Designing a minibinder against a putative pterin-4-alpha-carbinolamine dehydratase

A phenylalanine at the start of a helix is the landmark of this site on a putative pterin-4-alpha-carbinolamine dehydratase from Verrucomicrobiota. Nonpolar side chains continue along that helix, and beside it lies a strand with an accessible backbone edge.

Target sequence: MTTPLDSETIANALETLNGWDHRENKLSRQYVFDSFSAAIGCIVQMAFACEQANHHPEIYQVYNRLKIDLTTHDAGCQVTQKDLDLARAIEAVAQKQATA

Starting binder, 94 residues: DEEEEVPISWKSLKNLADLFREFGEEEVLKLFDLIAEFFKNNGYKGVSLEIVIAVVSKFLNPDYEVKFSSKEKKEQFEKALKYLREFFKKKKKQ

Predicted structure:
């Protein structure tokens, strides 16, 4: 969980996580919602998943758009399995609310 | 499309959850959309969730106390709060 993953493992995992990419030692995703409130509602649902995982992304917001960055601080700000697992949970939540 | 991305703090999410619980998610989110529209129409590249939560909290609870880390955030708060109050004054008279 705190062990950095190699690039091949990350690339293989991302083949089933459309829209997520691996750059600058993090997993990144952007979402576009129908409205500001839809984006905020999605963030609240993501927060529950983050608390359950005890793992928290950097979330940036611009009106109806979100940028999600995931990395594991305890692993020297590198991508770990915790990041991949949370990315899948976030994507499941976002697919119910996003039109991106 | 040079909008400014604004980081979201986890403390802000807790404050949002409290606001939802006290006043109802639907009502709070409608106010959020009005504030976001105000900022977008006035040329702001973005607005932090912290400011939006503070505006709605103060609008719904006049005794709410708020502090800001910068003069810019305080001005954004005051302008948005004034807009929201005037918006509902016009609605009430319709």
């Amino acid at each position: 969980m705190t062990t950095p993953l190699d690039s091949e493992t990350i690339a293989n995992a991302l083949e089933t996580l459309n829209g997520w990419d691996h750059r600058e030692n993090k997993l990144s995703r952007q979402y576009v919602f129908d409205s500001f409130s839809a984006a905020i509602g999605c963030i609240v649902q993501m927060a529950f998943a983050c608390e359950q995982a005890n793992h928290h992304p950097e979330i940036y917001q611009v009106y109806n758009r979100l940028k999600i960055d995931l990395t594991t601080h305890d692993a020297g700000c590198q991508v770990t399995q915790k990041d991949l697992d949370l990315a899948r949970a976030i994507e499941a939540v976002a697919q119910k609310q996003a039109t991106a | 499309d040079e909008e400014e991305e604004v980081p979201i703090s986890w403390k802000s999410l807790k404050n949002l959850a409290d606001l939802f619980r006290e006043f109802g998610e639907e009502e709070v989110l409608k106010l959020f959309d009005l504030i976001a529209e105000f900022f977008k129409n006035n040329g702001y590249k973005g607005v932090s969730l912290e400011i939006v939560i503070a505006v709605v909290s103060k609008f719904l609870n006049p005794d709410y106390e708020v502090k800001f880390s910068s003069k810019e955030k305080k001005e954004q708060f005051e302008k948005a709060l004034k807009y929201l109050r005037e918006f509902f004054k016009k609605k009430k008279k319709q």

All structures and effects on binding described here come from computer prediction, not measurement. Each design is made from, and compared with, the best design so far.

Design 1 makes F32R/K45L. The binder's Phe32, in helix 2, packs against target Phe36 and Ile40, while its loop residue Lys45 only grazes target Val62 and Tyr63. Predicted affinity falls, and no reliable binding pose emerges. Putting a charge against nonpolar side chains is a plausible cause, though the two edits cannot be separated.

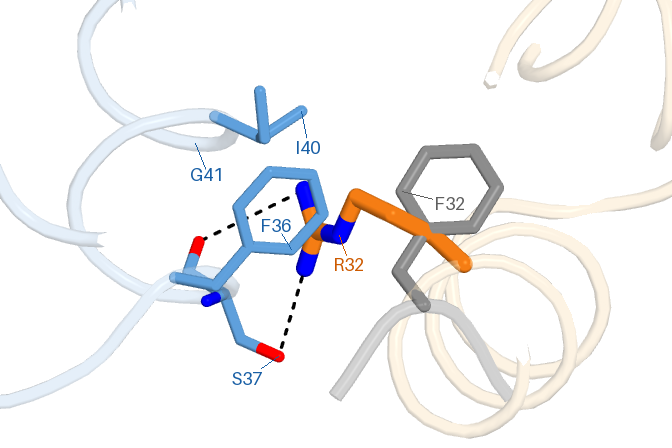
F32R beside target Phe36, Ser37, Ile40 and Gly41, with the old side chain gray, the new one orange and target residues blue. These views use one predicted model apiece and draw its polar contacts as dashes; the text goes by what most predictions agree on, which may be fewer bonds.

Design 2 tries I8M/D33L. Binder Ile8, in the opening loop, pairs its backbone with target Ile59 and contacts Ile43, Ile59 and Gln61. Asp33, in binder helix 2, hydrogen-bonds to the side chain and backbone of target Ser37. The modelled interface deteriorates, leaving the binder's placement uncertain. Leucine's side chain cannot make those hydrogen bonds, which may contribute.

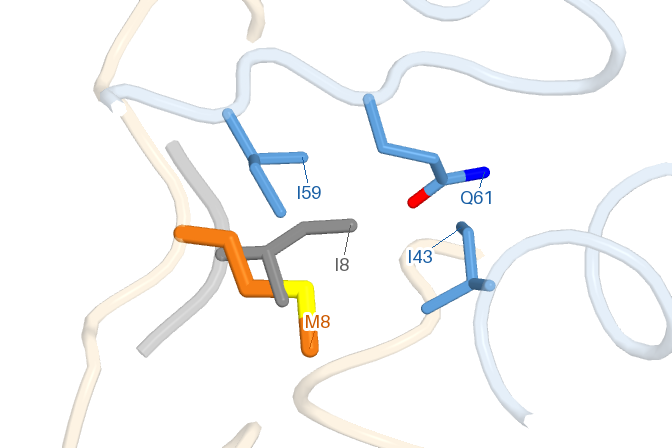
I8M with target Ile43, Ile59 and Gln61.

Design 3 combines D33T/V52M, changing the binder's partner for target Ser37 and a helix 3 valine that rests on target Phe36. Predicted affinity is essentially unchanged, and the starting binder stays. Thr33 only brushes target Phe36 and Ser37, while Met52 keeps the valine's contact. The Ser37 hydrogen bonds seem dispensable here, unless the methionine or small shifts elsewhere compensate.

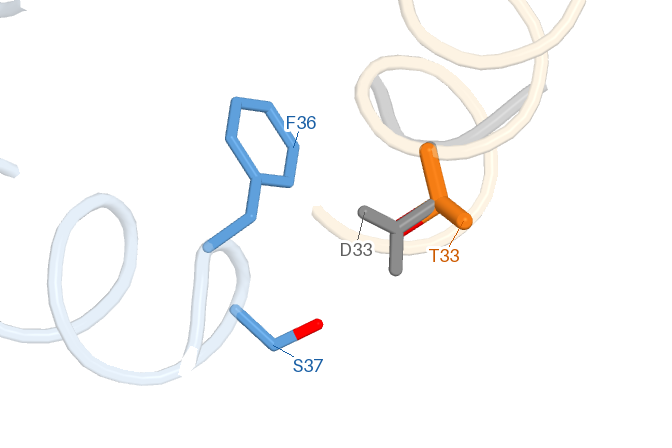
D33T near target Phe36 and Ser37, with the old binder laid onto the new pose.

Design 4 makes only I8V, shortening the binder side chain that touches target Ile43, Ile59 and Gln61. The modelled interface improves, making this the best design so far. Val8 keeps both the backbone pairing and the packing with target Ile59. A compact, beta-branched residue may suit this strand-like stretch, although no new contact explains the gain.

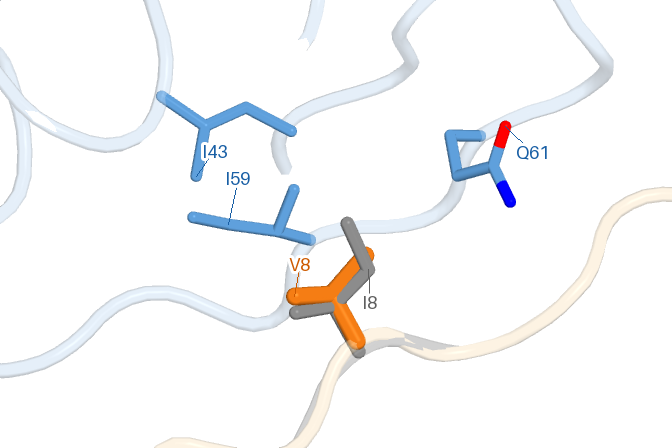
I8V with target Ile43, Ile59 and Gln61.

Design 5 introduces W10F/G46N. Trp10, in binder helix 1, lies against target Ala47, Cys50, His56, Pro57 and Ile59; the binder's loop residue Gly46 hardly reaches target Tyr63. Predicted affinity rises, and both edits are carried forward. Phe10 loses target Ala47 and Cys50, but Asn46 hydrogen-bonds to target Gln61 and to the backbone of Gln61 and Tyr63, and packs against Gln61 and Val62. The asparagine's amide is the likelier source of the gain, though it is not tested alone.

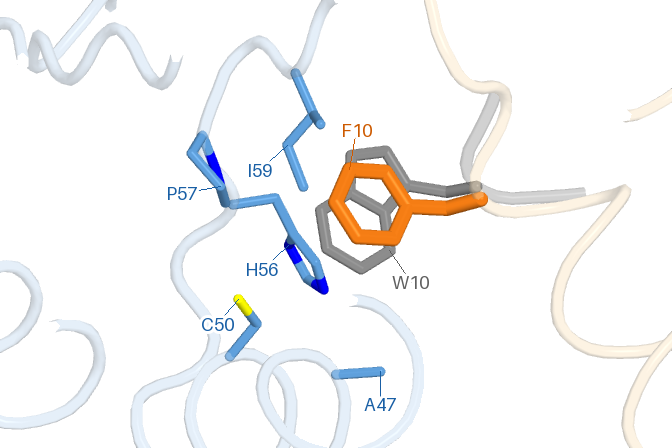
W10F among target Ala47, Cys50, His56, Pro57 and Ile59.

Design 6 tests E3R/V8N. Binder Glu3, near the chain's start, touches target Val62 and forms a salt bridge with Arg65. Binder Val8 pairs with target Ile59 and, in the current model, also reaches Ile43 and Gln61. Predicted affinity falls sharply, with no dependable pose. Arginine facing arginine could repel, and asparagine probably suits the isoleucines poorly.

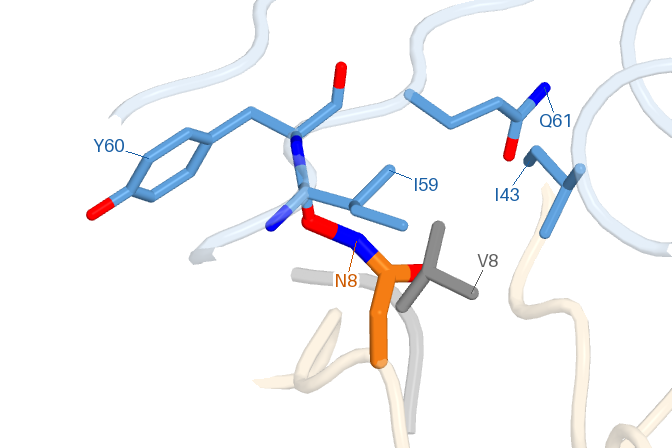
V8N near target Ile43, Ile59, Tyr60 and Gln61.

Design 7 carries E5I/Y44F/L49Y. In the binder's loops, Glu5 touches target Val62 and forms a salt bridge with Lys67, and the backbone of Tyr44 hydrogen-bonds to target Tyr63. Leu49, in binder helix 3, contacts target Ile40. The modelled interface deteriorates greatly, and the binder finds no convincing position. Losing the charge pair or crowding target Ile40 could each be responsible.

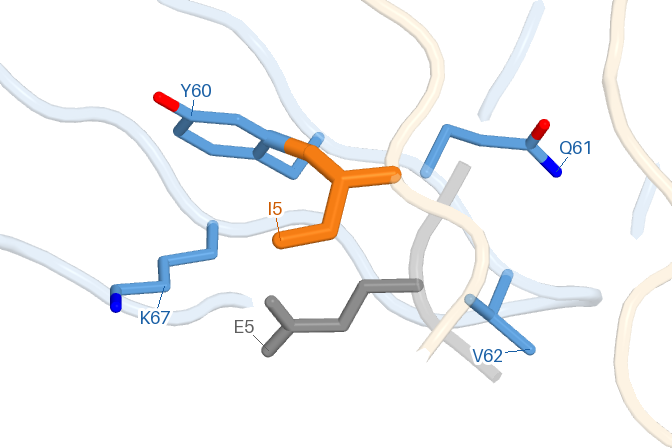
E5I beside target Tyr60, Gln61, Val62 and Lys67.

Design 8 alters binder helix 2 with L29F/K40Q. Leu29 rests on target Ser37, while Lys40 lies against target Tyr63 and hydrogen-bonds to it through the backbone. A large fall in predicted affinity follows, without a trustworthy pose. The ring may be too bulky near target Ser37, or glutamine may cover the tyrosine less well.

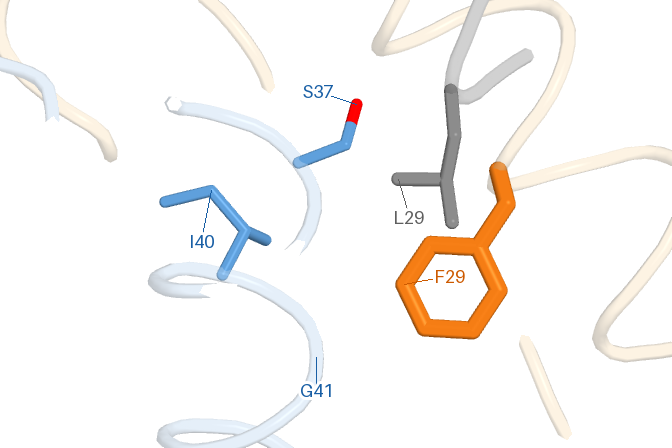
L29F near target Ser37, Ile40 and Gly41.

Design 9 makes the single edit A17M, at a position in binder helix 1 with no consistent target contact. Predicted affinity falls. Met17 reaches target Ala47, Phe48 and Glu51, and nearby binder residues gain contacts too. However, binder Glu3 loses its salt bridge, and Val8 leaves target Ile43 and Gln61. The longer side chain may shift the binder, trading away better interactions than it adds.

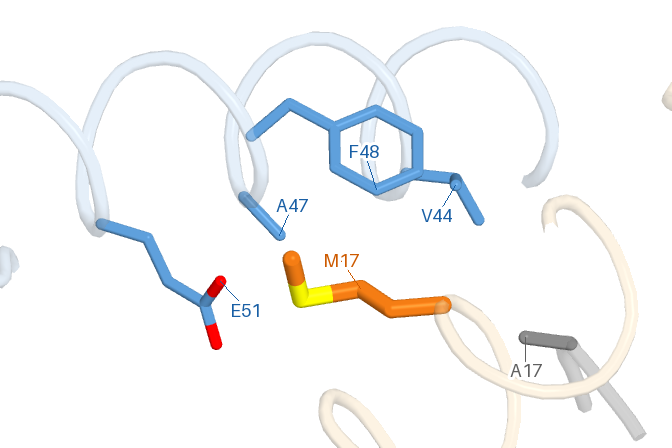
A17M with target Val44, Ala47, Phe48 and Glu51.

Design 10 pairs E3Y/K45L. Binder Glu3 contacts target Val62 and Arg65, and Lys45 skims target Val62 and Tyr63. The modelled interface deteriorates severely, and no pose can be trusted. Both edits remove a charge from a loop, and one removes a salt bridge, but their shares of the loss are unknown.

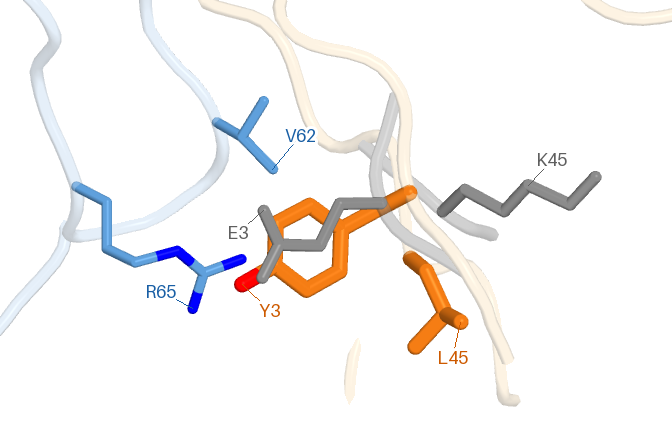
E3Y/K45L with target Val62 and Arg65.

Design 11 makes V6P/F10M. Binder Val6 forms a backbone hydrogen bond with target Gln61, and Phe10 covers target His56, Pro57 and Ile59. Predicted affinity falls. Pro6 just grazes target Tyr60, Met10 keeps only target His56, and the salt bridges from binder Glu3 and Glu5 disappear. Proline has no backbone NH to donate and methionine has no flat ring, so both may loosen the fit.

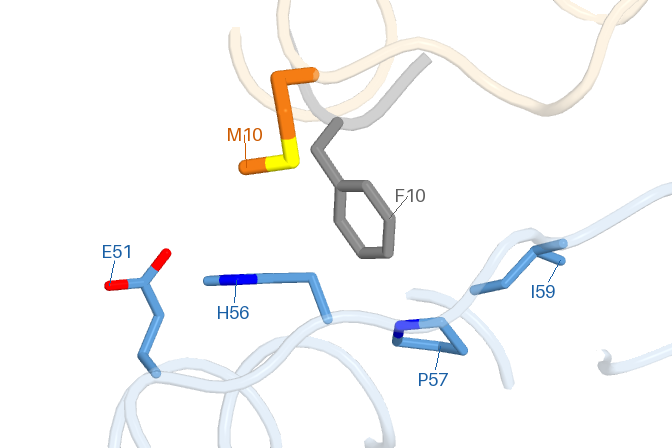
F10M near target Glu51, His56, Pro57 and Ile59.

Design 12 applies L29P/D33A to the binder residues that respectively pack against and hydrogen-bond to target Ser37. Predicted affinity falls steeply, and the binding arrangement becomes uncertain. Since design 3 tolerates losing those hydrogen bonds, proline distorting helix 2 is a reasonable suspect.

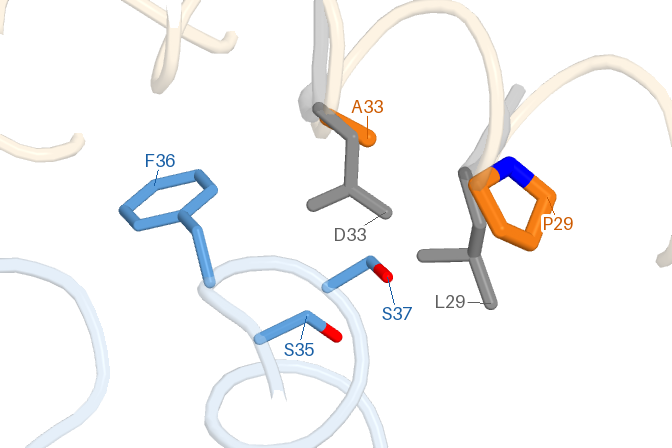
L29P/D33A near target Ser35, Phe36 and Ser37, with the variant laid onto the earlier design's pose.

Design 13 uses L13Y/L49I. Leu13, in binder helix 1, contacts target Ile43, and Leu49 contacts target Ile40. The modelled interface deteriorates markedly, with no credible pose. Tyrosine may overfill this nonpolar space, although isoleucine's branching could also disturb helix 3.

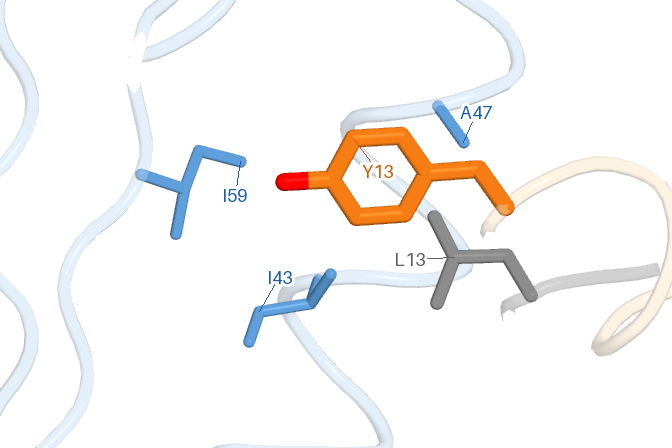
L13Y with target Ile43, Ala47 and Ile59.

Design 14 brings together P7K/F10W/L16A. Binder Pro7 sits on target Tyr60, Phe10 on target His56, Pro57 and Ile59, and Leu16, in helix 1, on target Val44. Predicted affinity rises strongly, and all three edits are kept. Lys7 maintains the Tyr60 contact, and Trp10 regains target Ala47 and Cys50. Ala16 scarcely reaches target Val44, which binder Phe20 now contacts. The larger indole probably fills its pocket better, but the gain belongs to the three edits together.

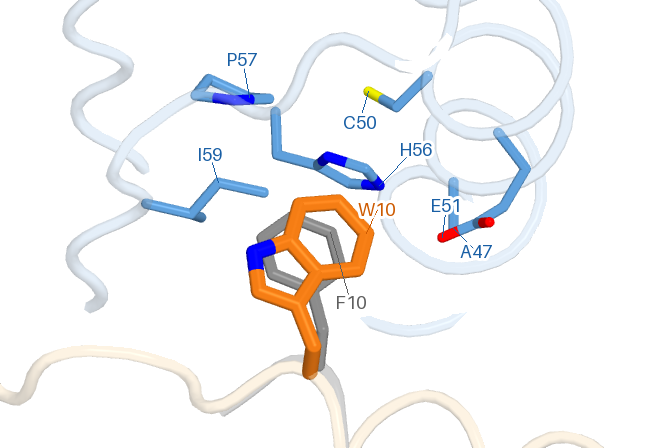
F10W among target Ala47, Cys50, Glu51, His56, Pro57 and Ile59.

Design 15 makes E3D/D33S. Binder Glu3 now has no lasting target contact, while Asp33 still bonds to the side chain and backbone of target Ser37. Predicted affinity falls a long way. Asp3 makes no steady contact either, and Ser33 bonds only to the Ser37 side chain. Binder Ala36 also leaves target Tyr63, and Asn46 stops packing on target Gln61. Given design 3, the lost backbone bond alone is an incomplete explanation.

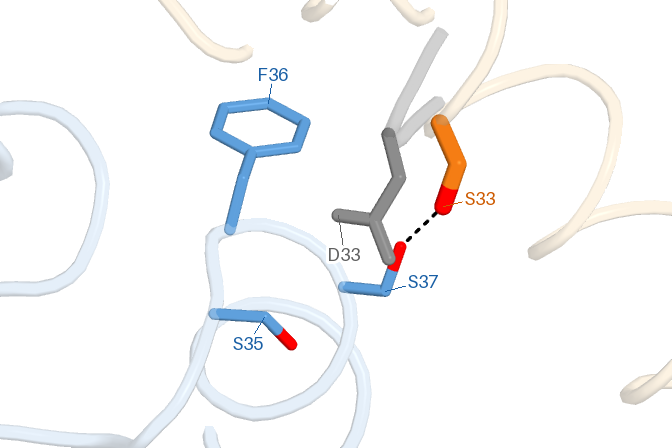
D33S beside target Ser35, Phe36 and Ser37.

Design 16 tries A17M/A36E. Binder Ala17 lightly touches target Val44, and Ala36, in helix 2, fits against target Phe36 and Tyr63. The modelled interface deteriorates. Met17 again reaches target Ala47, Phe48 and Glu51, and Glu36 hydrogen-bonds to target Tyr63 and the Phe36 backbone. Binder Leu29, Phe32 and Asp33 each lose an interaction, suggesting that helix 2 is displaced. A17M is unfavorable alone, so the glutamate's part is unclear.

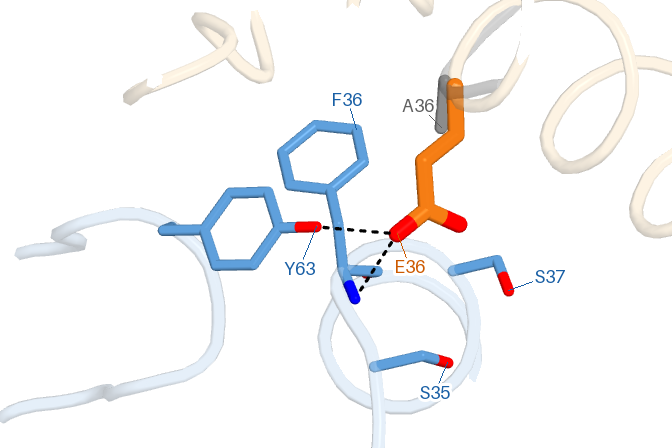
A36E near target Ser35, Phe36, Ser37 and Tyr63, with the old binder laid onto the new pose.

Design 17 tests R21L/L49I. Arg21, in binder helix 1, has no regular target partner, and Leu49 touches target Ile40. Predicted affinity falls substantially. Leu21 remains unengaged, while Ile49 adds contacts with target Phe36 and Gln61. Meanwhile, binder Phe32 leaves target Phe36, Ala36 leaves target Tyr63, and Asp33 loses its bond to the target backbone. Isoleucine may unsettle the neighboring helix, which would also fit design 13, but it is never tested alone.

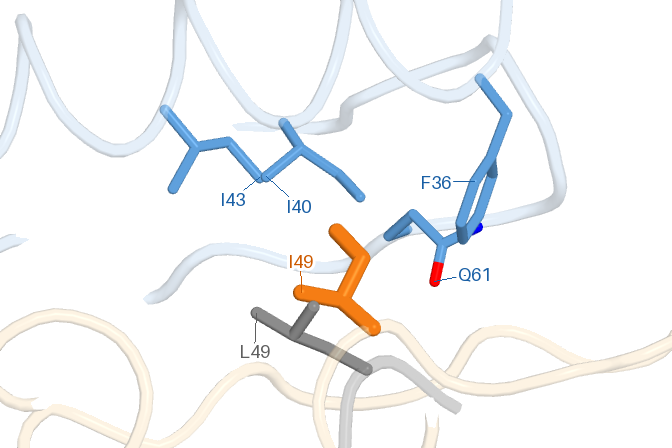
L49I with target Phe36, Ile40, Ile43 and Gln61.

Design 18 makes L13I/D33E, changing the binder residues that pack on target Ile43 and hydrogen-bond to target Ser37. The modelled interface improves, and both edits are retained. Ile13 contacts target Val44 as well as Ile43. Glu33 keeps the aspartate's bonds and adds one to the backbone of target Phe36, and binder Trp10 gains a bond to the backbone of target Pro57. The longer acid may better reach the free NH groups at the start of the target helix, though either edit could supply the gain.

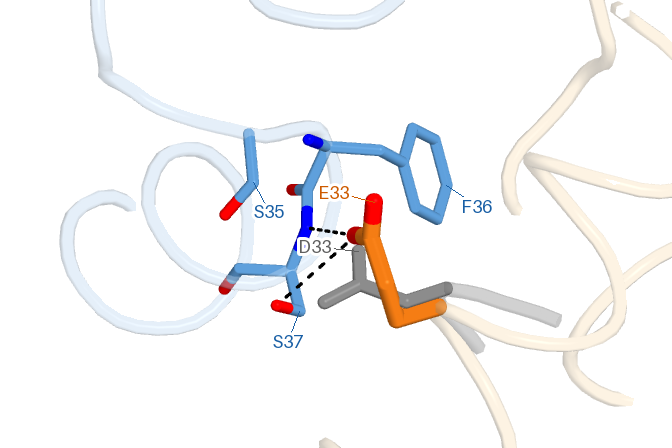
D33E beside target Ser35, Phe36 and Ser37.

Design 18 is the best overall. It differs from the start by P7K/I8V/L13I/L16A/D33E/G46N, and has a confidently modelled interface and much higher predicted affinity.

Final binder: DEEEEVKVSWKSIKNAADLFREFGEEEVLKLFELIAEFFKNNGYKNVSLEIVIAVVSKFLNPDYEVKFSSKEKKEQFEKALKYLREFFKKKKKQ

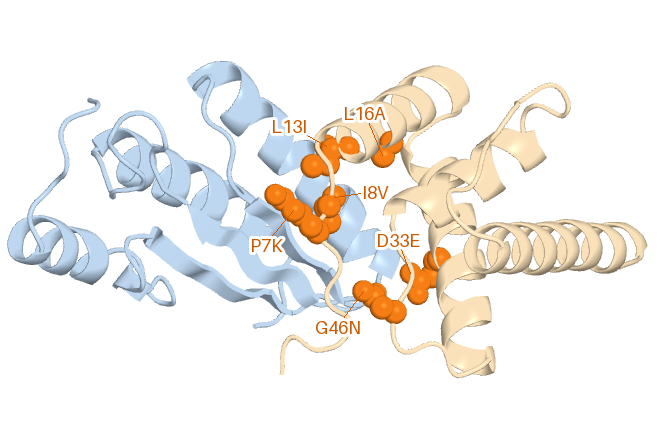
The final complex, with the target pale blue, the binder pale orange and side chains that differ from the start as orange spheres.

Along the target's strand, the predictions favor backbone pairing from binder positions 6 and 8 to Gln61 and Ile59, with a compact valine at 8. Binder Glu5 and Lys7 complement target Lys67 and Glu58 in the final model, and binder Asn46 bonds to target Gln61 and Tyr63. Tryptophan at binder position 10 gives the fullest coverage of the pocket formed by target Ala47, Cys50, His56, Pro57 and Ile59.

Along the target's helix, they favor nonpolar packing: binder Ile13 and Phe20 over target Ile43 and Val44, and binder Phe32, Ala36, Leu49 and Val52 around target Phe36 and Ile40. An acid at binder position 33, glutamate in the best design, suits the helix's start at target Ser37.

The predictions disfavor methionine at binder position 17. Less certainly, because these edits come in combinations, they argue against proline at 6 or 29, polar or charged residues at 8, 32 or 36, aromatic bulk at 13, 29 or 49, and isoleucine at 49. Added contacts are no guarantee of higher predicted affinity when established ones are lost elsewhere.